# Design review: a minibinder against the tail completion protein

The binder covered a surface of the tail completion protein made mostly of loops: an acidic turn running into a proline and a tyrosine, a stretch of small residues and arginines, and a C-terminal segment rich in hydrophobic side chains.

Target sequence: MTLVETMENLAEFLRETVSEYSSEQPSGKKPVAVYAGYPPVAISSEEGPSFIYALATDFTDAQEEPYGTVKVEIGFSVYDENKEDGWRSLFNLMEHVRQALLKHRCIAGRSSLVLPLKGAVSDSQPFPQWEGKITASYTIGQPTEVGINYDGF

The starting binder, 85 residues in four helices: SILREGLIKIMKPLQKLLENNTVEELDEVKQAAKETFALFKANGYSRKEFFEFFHVALQQNKDEFGFDEDNIDFGLAIAGRATKQ

A model of the two together, with the target as the first chain:
Amino acid sequence: MTLVETMENLAEFLRETVSEYSSEQPSGKKPVAVYAGYPPVAISSEEGPSFIYALATDFTDAQEEPYGTVKVEIGFSVYDENKEDGWRSLFNLMEHVRQALLKHRCIAGRSSLVLPLKGAVSDSQPFPQWEGKITASYTIGQPTEVGINYDGF
Amino acid sequence: SILREGLIKIMKPLQKLLENNTVEELDEVKQAAKETFALFKANGYSRKEFFEFFHVALQQNKDEFGFDEDNIDFGLAIAGRATKQ
Repeated sequence: MTLVETMENLAEFLRETVSEYSSEQPSGKKPVAVYAGYPPVAISSEEGPSFIYALATDFTDAQEEPYGTVKVEIGFSVYDENKEDGWRSLFNLMEHVRQALLKHRCIAGRSSLVLPLKGAVSDSQPFPQWEGKITASYTIGQPTEVGINYDGF
Repeated sequence: SILREGLIKIMKPLQKLLENNTVEELDEVKQAAKETFALFKANGYSRKEFFEFFHVALQQNKDEFGFDEDNIDFGLAIAGRATKQ
């Protein structure tokens, strides 16, 4: 599985995860959009103002391991005009995603979560957007070394 | 051989993991990989040789278990994580 496929598969898992969450929201709230890779520069009026993106930021093939690792930034931007309690919308969504990632460690039968899972929010927020991120690492495949023969096995 | 049987023993839990995607099933694959690697070590094989033989066994049995190439790579990744020194 490639780096781009990892971002796409994780985004699809997140899209399914938040569609259930969104269906429990009050009537009139738009669903949370999920993007593989960089979020779009402009959000259309038909999409909700809240979104998640999954962006590969680093990848490594360590010596003597039969797999690589990709670090994915899962970024959150949650719209809530409530000055006093809008931050709860961010934390509720992040916790929902945190729980799903920990319960379902494997993505698309092709990669698995490598702990630790790290979350961060800023104490300065661009109201009425509330921003946070979860950093998650996943396994990726490696090609087999050319020329190896296991006859007689 | 007992070594080949050990490698194939990992594949049923892997198939279940691909179907159900639970932490318990991931742990079952990891445990099967640890046990089979212990058997390979007891017979004088290195960790690298264990991965190489597991890859061959996965390729030879992929049709029986319904594994594609990405599933095979995933099985090797789990075994790598389970046997990390």

All structures and binding outcomes here came from computation, not measurement. Each design was made by swapping binder residues in the template, meaning the best design up to that point, and was compared with it.

## 1. Phe53Leu

Think of Phe53Leu as a neutral swap for predicted binding. In helix 3, leucine rested against target Phe153 as phenylalanine had, suggesting that this contact did not need an aromatic ring. The starting design remained the template.

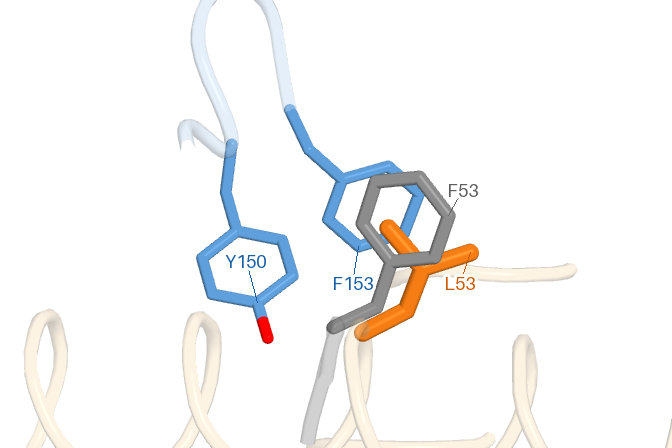
Phe53Leu beside target Tyr150 and Phe153, with the old side chain gray, the new one orange and target residues blue. The close-ups each come from a single predicted structure, whose polar contacts are dashed; the discussion ignores those that don't recur across predictions.

## 2. Glu52Trp and Ala77Ile

In the Glu52Trp and Ala77Ile variant, predicted recognition of the target was far poorer than in the template. Glu52 in helix 3 had touched target Ile148, while Ala77 in helix 4 had sat against target Tyr67 and Thr139. The variant could not be placed reliably on the target. Crowding by either larger side chain was plausible, and neither was kept.

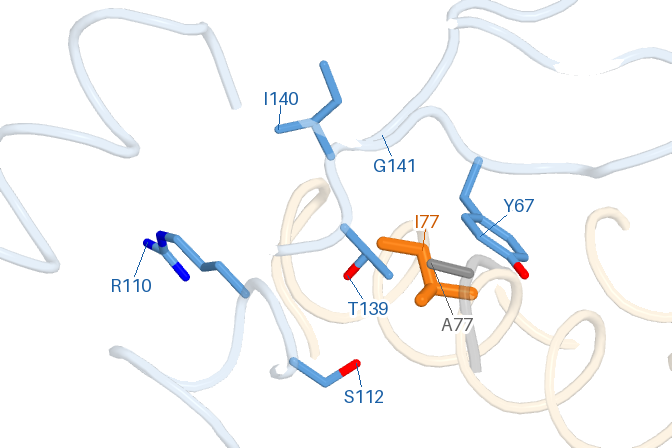
Ala77Ile near target Tyr67, Ser112 and Thr139.

## 3. Arg47Tyr and Gly80Leu

Computed binding strength for the Arg47Tyr and Gly80Leu variant seemed far lower than for the template. Arg47 in helix 3 had formed a salt bridge with target Glu65 and a hydrogen bond to the target's Glu64 backbone. Gly80 in helix 4 had grazed the same loop. No dependable binding geometry emerged, so lost charge pairing and added bulk both remained possible causes. The pair was dropped.

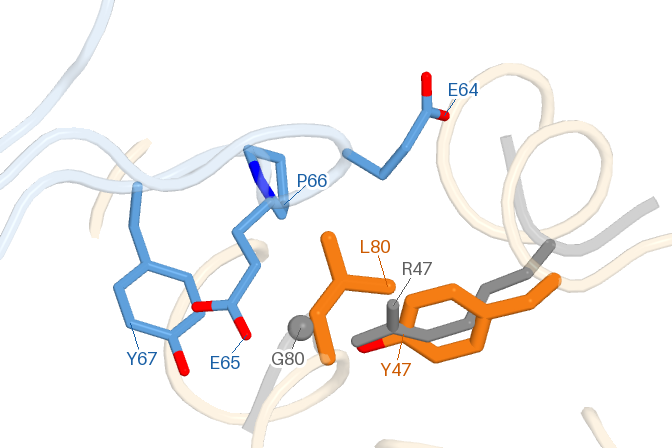
Arg47Tyr and Gly80Leu by target Glu64, Glu65, Pro66 and Tyr67.

## 4. Glu52Phe and Phe53Met

Carrying Glu52Phe and Phe53Met, the modelled complex appeared about as stable as the template's. Phe52 retained the contact with target Ile148 and also reached target Tyr150, while Met53 still met target Phe153. This part of helix 3 apparently accepted other hydrophobic shapes without net benefit, and the template stood.

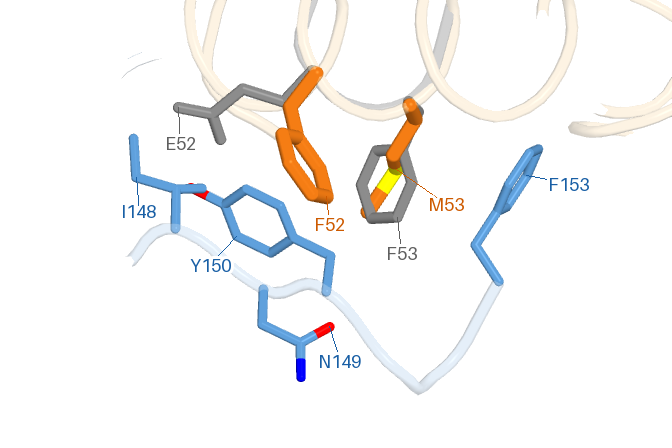
Glu52Phe and Phe53Met with target Ile148, Tyr150 and Phe153.

## 5. Leu26Val and Phe51Ser

The binder was changed by Leu26Val and Phe51Ser, and what followed was impaired predicted binding. Leu26 in helix 2 had lain against target Arg105 and Cys106. The shorter valine only brushed that cysteine, which also lost contact with binder Leu17. In helix 3, Ser51 still met target Pro66, though serine offers much less nonpolar surface than phenylalanine. Reduced packing probably outweighed a new salt bridge from binder Lys84 to target Glu65. Neither swap was retained.

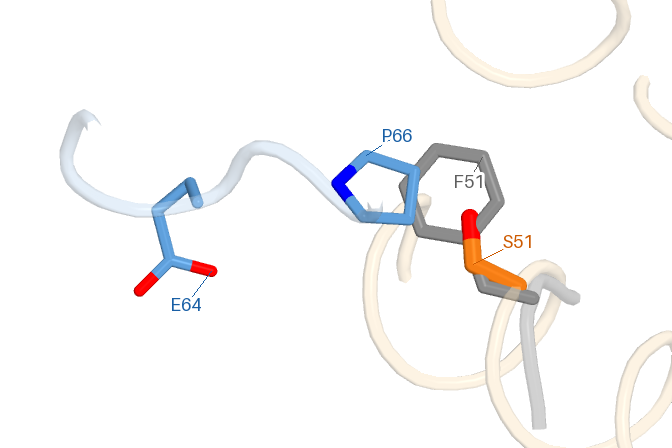
Phe51Ser beside target Glu64 and Pro66.

## 6. Leu7Ile and Val23Glu

Versus the template, the Leu7Ile and Val23Glu design was predicted to bind about equally well. Position 7 in helix 1 stayed on target Phe153, and position 23 in helix 2 stayed on target Arg105, though the glutamate formed no salt bridge with it. Binder Leu17 lost touch with target Cys106 at no evident net cost. The template was unchanged.

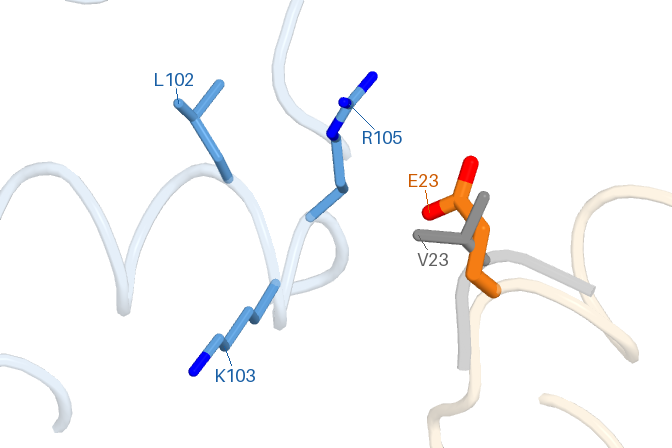
Val23Glu near target Leu102, Lys103 and Arg105.

## 7. Leu26Val and Glu52Thr

Think of Leu26Val with Glu52Thr as a downgrade to predicted binding. Val26 again gave up target Arg105 and scarcely reached target Cys106, while position 52 traded target Ile148 for Tyr150. Two poorer designs now shared Leu26Val, suggesting that leucine's reach mattered, although that swap was never tested alone. The pair was set aside.

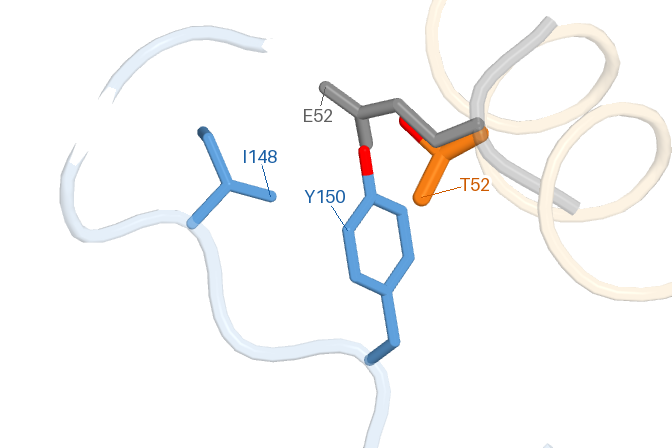
Glu52Thr with target Ile148 and Tyr150.

## 8. Leu3Ile and Asp68Trp

In the Leu3Ile and Asp68Trp variant, computed recognition of the target roughly equalled the template's. Position 3 in helix 1 made no consistent target contact either way. In the loop before helix 4, Asp68's salt bridge with target Arg110 gave way to tryptophan packing. Aromatic rings can sit favorably against arginine, so one interaction may have replaced the other. Neither swap was carried forward.

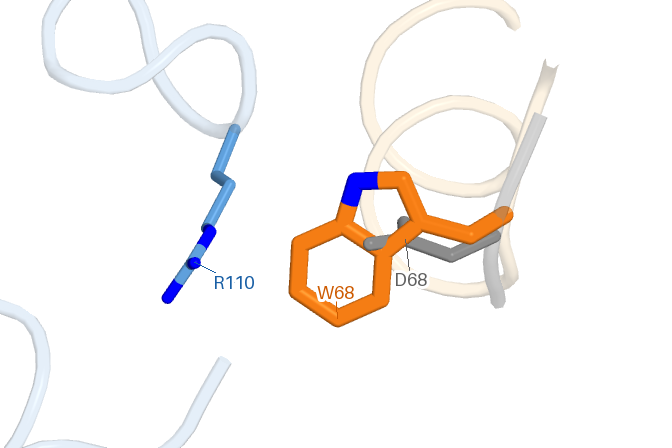
Asp68Trp beside target Arg110.

## 9. Lys48Tyr and Phe74Gln

Predicted binding strength for the Lys48Tyr and Phe74Gln variant seemed lower than for the template. In helix 3, Lys48's salt bridge with target Glu145 became a tyrosine hydrogen bond. In helix 4, Phe74 had covered target Cys106 and Gly109 through Ser112. Glutamine touched only target Arg110 and Ser111, hydrogen bonding to the arginine's backbone. Either exchange could have been costly, and both were discarded.

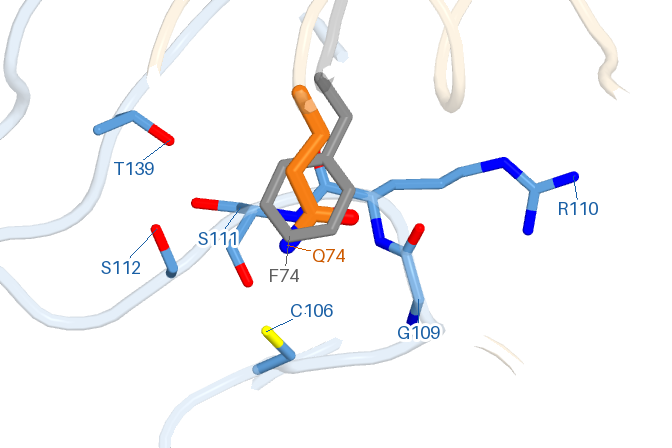
Phe74Gln among target Cys106, Gly109, Arg110, Ser111 and Ser112.

## 10. Glu52Lys

Carrying Glu52Lys, the modelled complex appeared about as stable as the template's. Where glutamate had touched target Ile148, lysine lay against target Tyr150 and hydrogen bonded to it. Tolerance of a charge reversal suggested that position 52 had little charge preference. The template stayed.

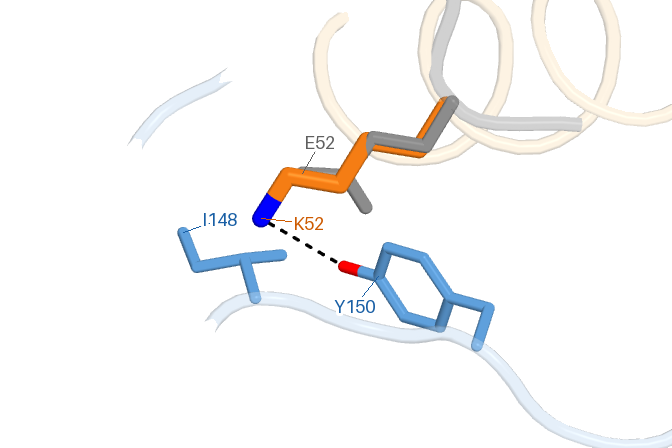
Glu52Lys near target Ile148 and Tyr150.

## 11. Phe40Val and Arg81Val

The binder was changed by Phe40Val and Arg81Val, and predicted binding was enhanced. Position 40 in helix 2 lost a faint contact with target Phe153. Arg81 in helix 4 had leaned on target Tyr67 and Val114, with hydrogen bonds to target Ser112 and the Leu113 backbone. Valine kept only the tyrosine contact, while binder Val23 gained one with target Lys103.

These contacts did not readily explain the gain, though partly burying arginine's charge may have cost more than its hydrogen bonds repaid. This design became the template.

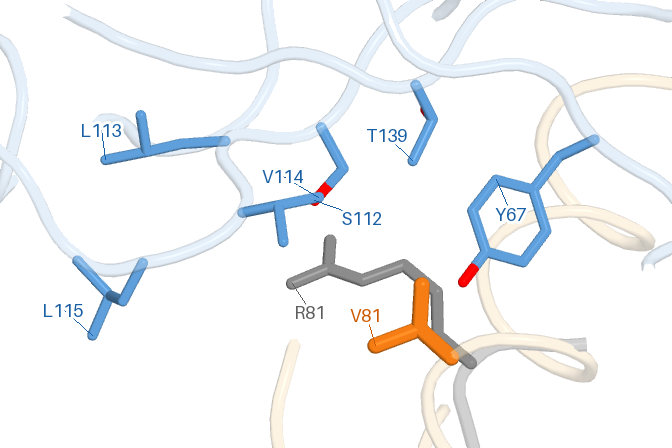
Arg81Val with target Tyr67, Ser112, Leu113 and Val114.

## 12. Leu76Phe and Lys84Arg

Versus the template, the Leu76Phe and Lys84Arg design was predicted to bind far worse. In helix 4, Phe76 settled against target Pro66, which leucine had only skimmed. Near the binder's C-terminus, Lys84 had rested on target Glu65, whereas arginine made only glancing contact with target Glu65 and Tyr67. Such modest shifts left the size of the loss unexplained. Both swaps were dropped.

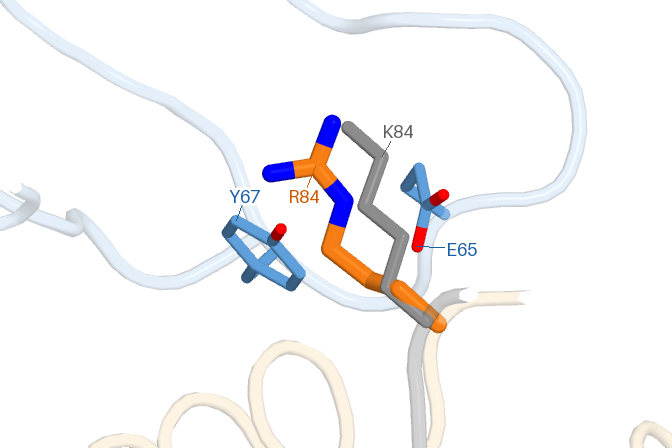
Lys84Arg near target Glu65 and Tyr67.

## 13. Phe74Gln and Gly80Tyr

Think of Phe74Gln with Gly80Tyr as a large downgrade to predicted binding. The design removed the ring covering the target's Gly109 to Ser112 loop and added one where glycine had sat close to target Glu65, Pro66 and Tyr67. Its placement was too uncertain to read new contacts. As in design 3, bulk at position 80 was a suspect but was not isolated. The template held.

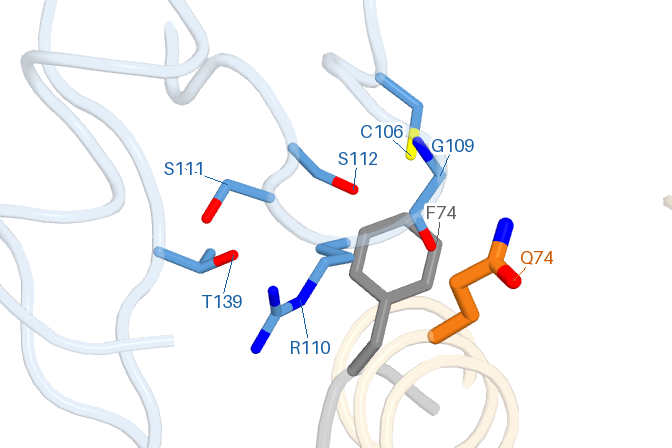
Phe74Gln by target Cys106, Gly109 through Ser112, and Thr139.

## 14. Phe74Asn

In the Phe74Asn variant, predicted recognition of the target was greatly improved over the template. Asparagine gave up target Cys106 but stayed against target Gly109, Arg110 and Ser111, adding hydrogen bonds to the target's Gly109 backbone and Ser112. Binder Asn21 gained a hydrogen bond to the backbone of target Arg105, while binder Glu52 lost contact with target Tyr150.

The short amide probably matched polar groups that phenylalanine could only cover. Glutamine, one carbon longer, had bonded to a different partner in design 9, so geometry may have mattered as well as polarity. Phe74Asn joined the template.

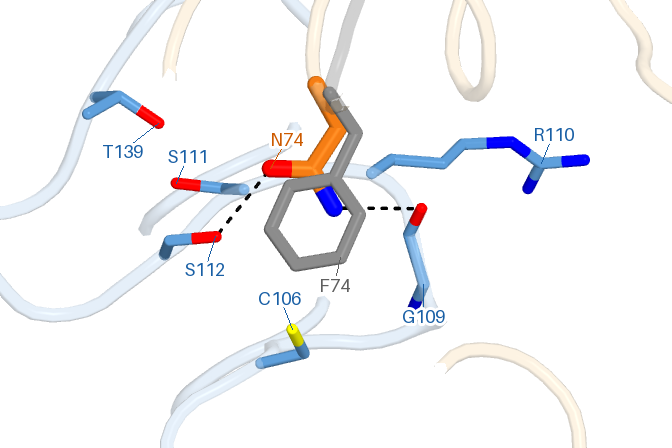
Phe74Asn among target Cys106, Gly109, Arg110, Ser111 and Ser112.

## 15. Val40Phe and Val81Leu

Computed binding strength for the Val40Phe and Val81Leu variant seemed higher than for the template. The restored Phe40 met target Phe153, where valine had made no steady contact. Leu81 kept target Tyr67 and extended to target Val114, recovering arginine's packing partners without its charge.

Binder Arg4 gained a hydrogen bond to the backbone of target Tyr150, and binder Tyr45 and Glu49 reached target Phe153 and Ile148 respectively, while binder Leu7 left target Phe153. Fuller packing at either site could have explained the gain. Both swaps entered the template.

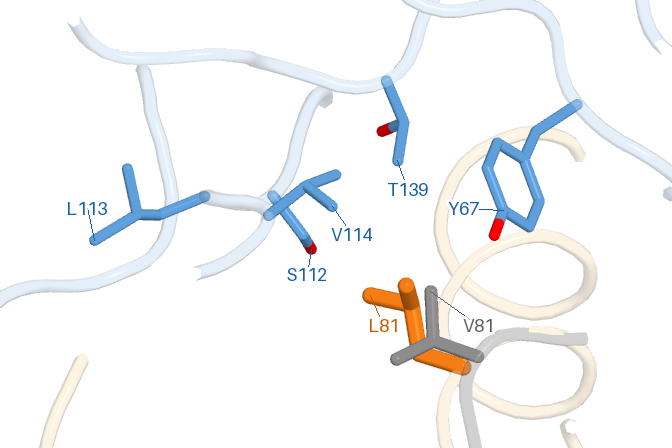
Val81Leu beside target Tyr67, Val114 and Thr139.

## 16. Lys30Met and Phe53Lys

Carrying Lys30Met and Phe53Lys, the modelled complex appeared about as stable as the template's. Position 30 in helix 2 had no lasting target contact in either form. Phe53 had spanned target Ile148, Tyr150 and Phe153 in this template, and lysine retained only the last. Binder Arg4 lost its hydrogen bonds to the target backbone, binder Glu49 left target Ile148, and binder Glu52 came near the like-charged target Glu145. The contacts did not explain why this cost so little. The template was kept.

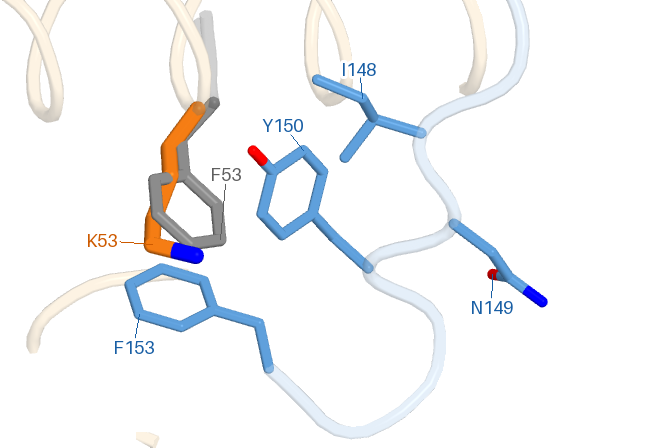
Phe53Lys with target Ile148, Tyr150 and Phe153.

## The best design and what the target wanted

Design 15 was the best overall, with a confidently modelled interface and far better predicted binding than the start. Because position 40 had returned to phenylalanine, its only net swaps were Phe74Asn and Arg81Leu.

Final sequence: SILREGLIKIMKPLQKLLENNTVEELDEVKQAAKETFALFKANGYSRKEFFEFFHVALQQNKDEFGFDEDNIDNGLAIAGLATKQ

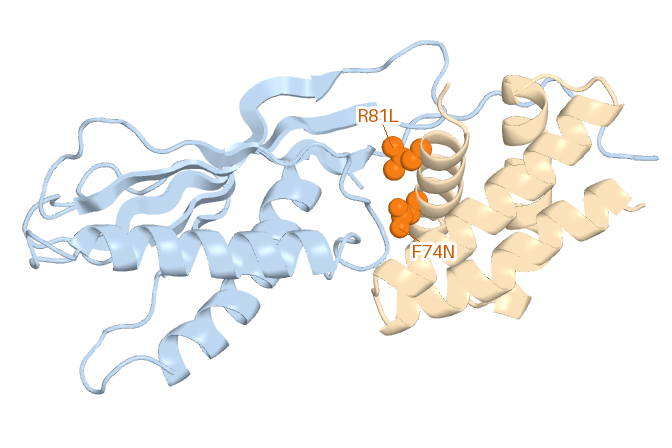
The final complex, with the target pale blue, the binder pale orange, and the Phe74Asn and Arg81Leu side chains as orange spheres.

The predictions most clearly favored asparagine at binder position 74, hydrogen bonded to the target's Gly109 backbone and Ser112. On the evidence of paired swaps, they also favored an uncharged, hydrophobic side chain at 81, with leucine reaching target Tyr67 and Val114.

Other pairs suggested keeping binder Ala77 and Gly80 small, Leu26 long enough to reach target Arg105, Arg47 paired with target Glu65, and Phe51 against target Pro66. Binder Asn21, Asp70 and Asn71 supplied hydrogen bonds to the target backbone but were never varied. Binder positions 52 and 53 tolerated several chemistries without a predicted gain.

The predictions disfavored designs that added bulk at binder positions 76, 77 or 80, shortened Leu26, or placed glutamine at 74, although each of those changes was seen only alongside another swap.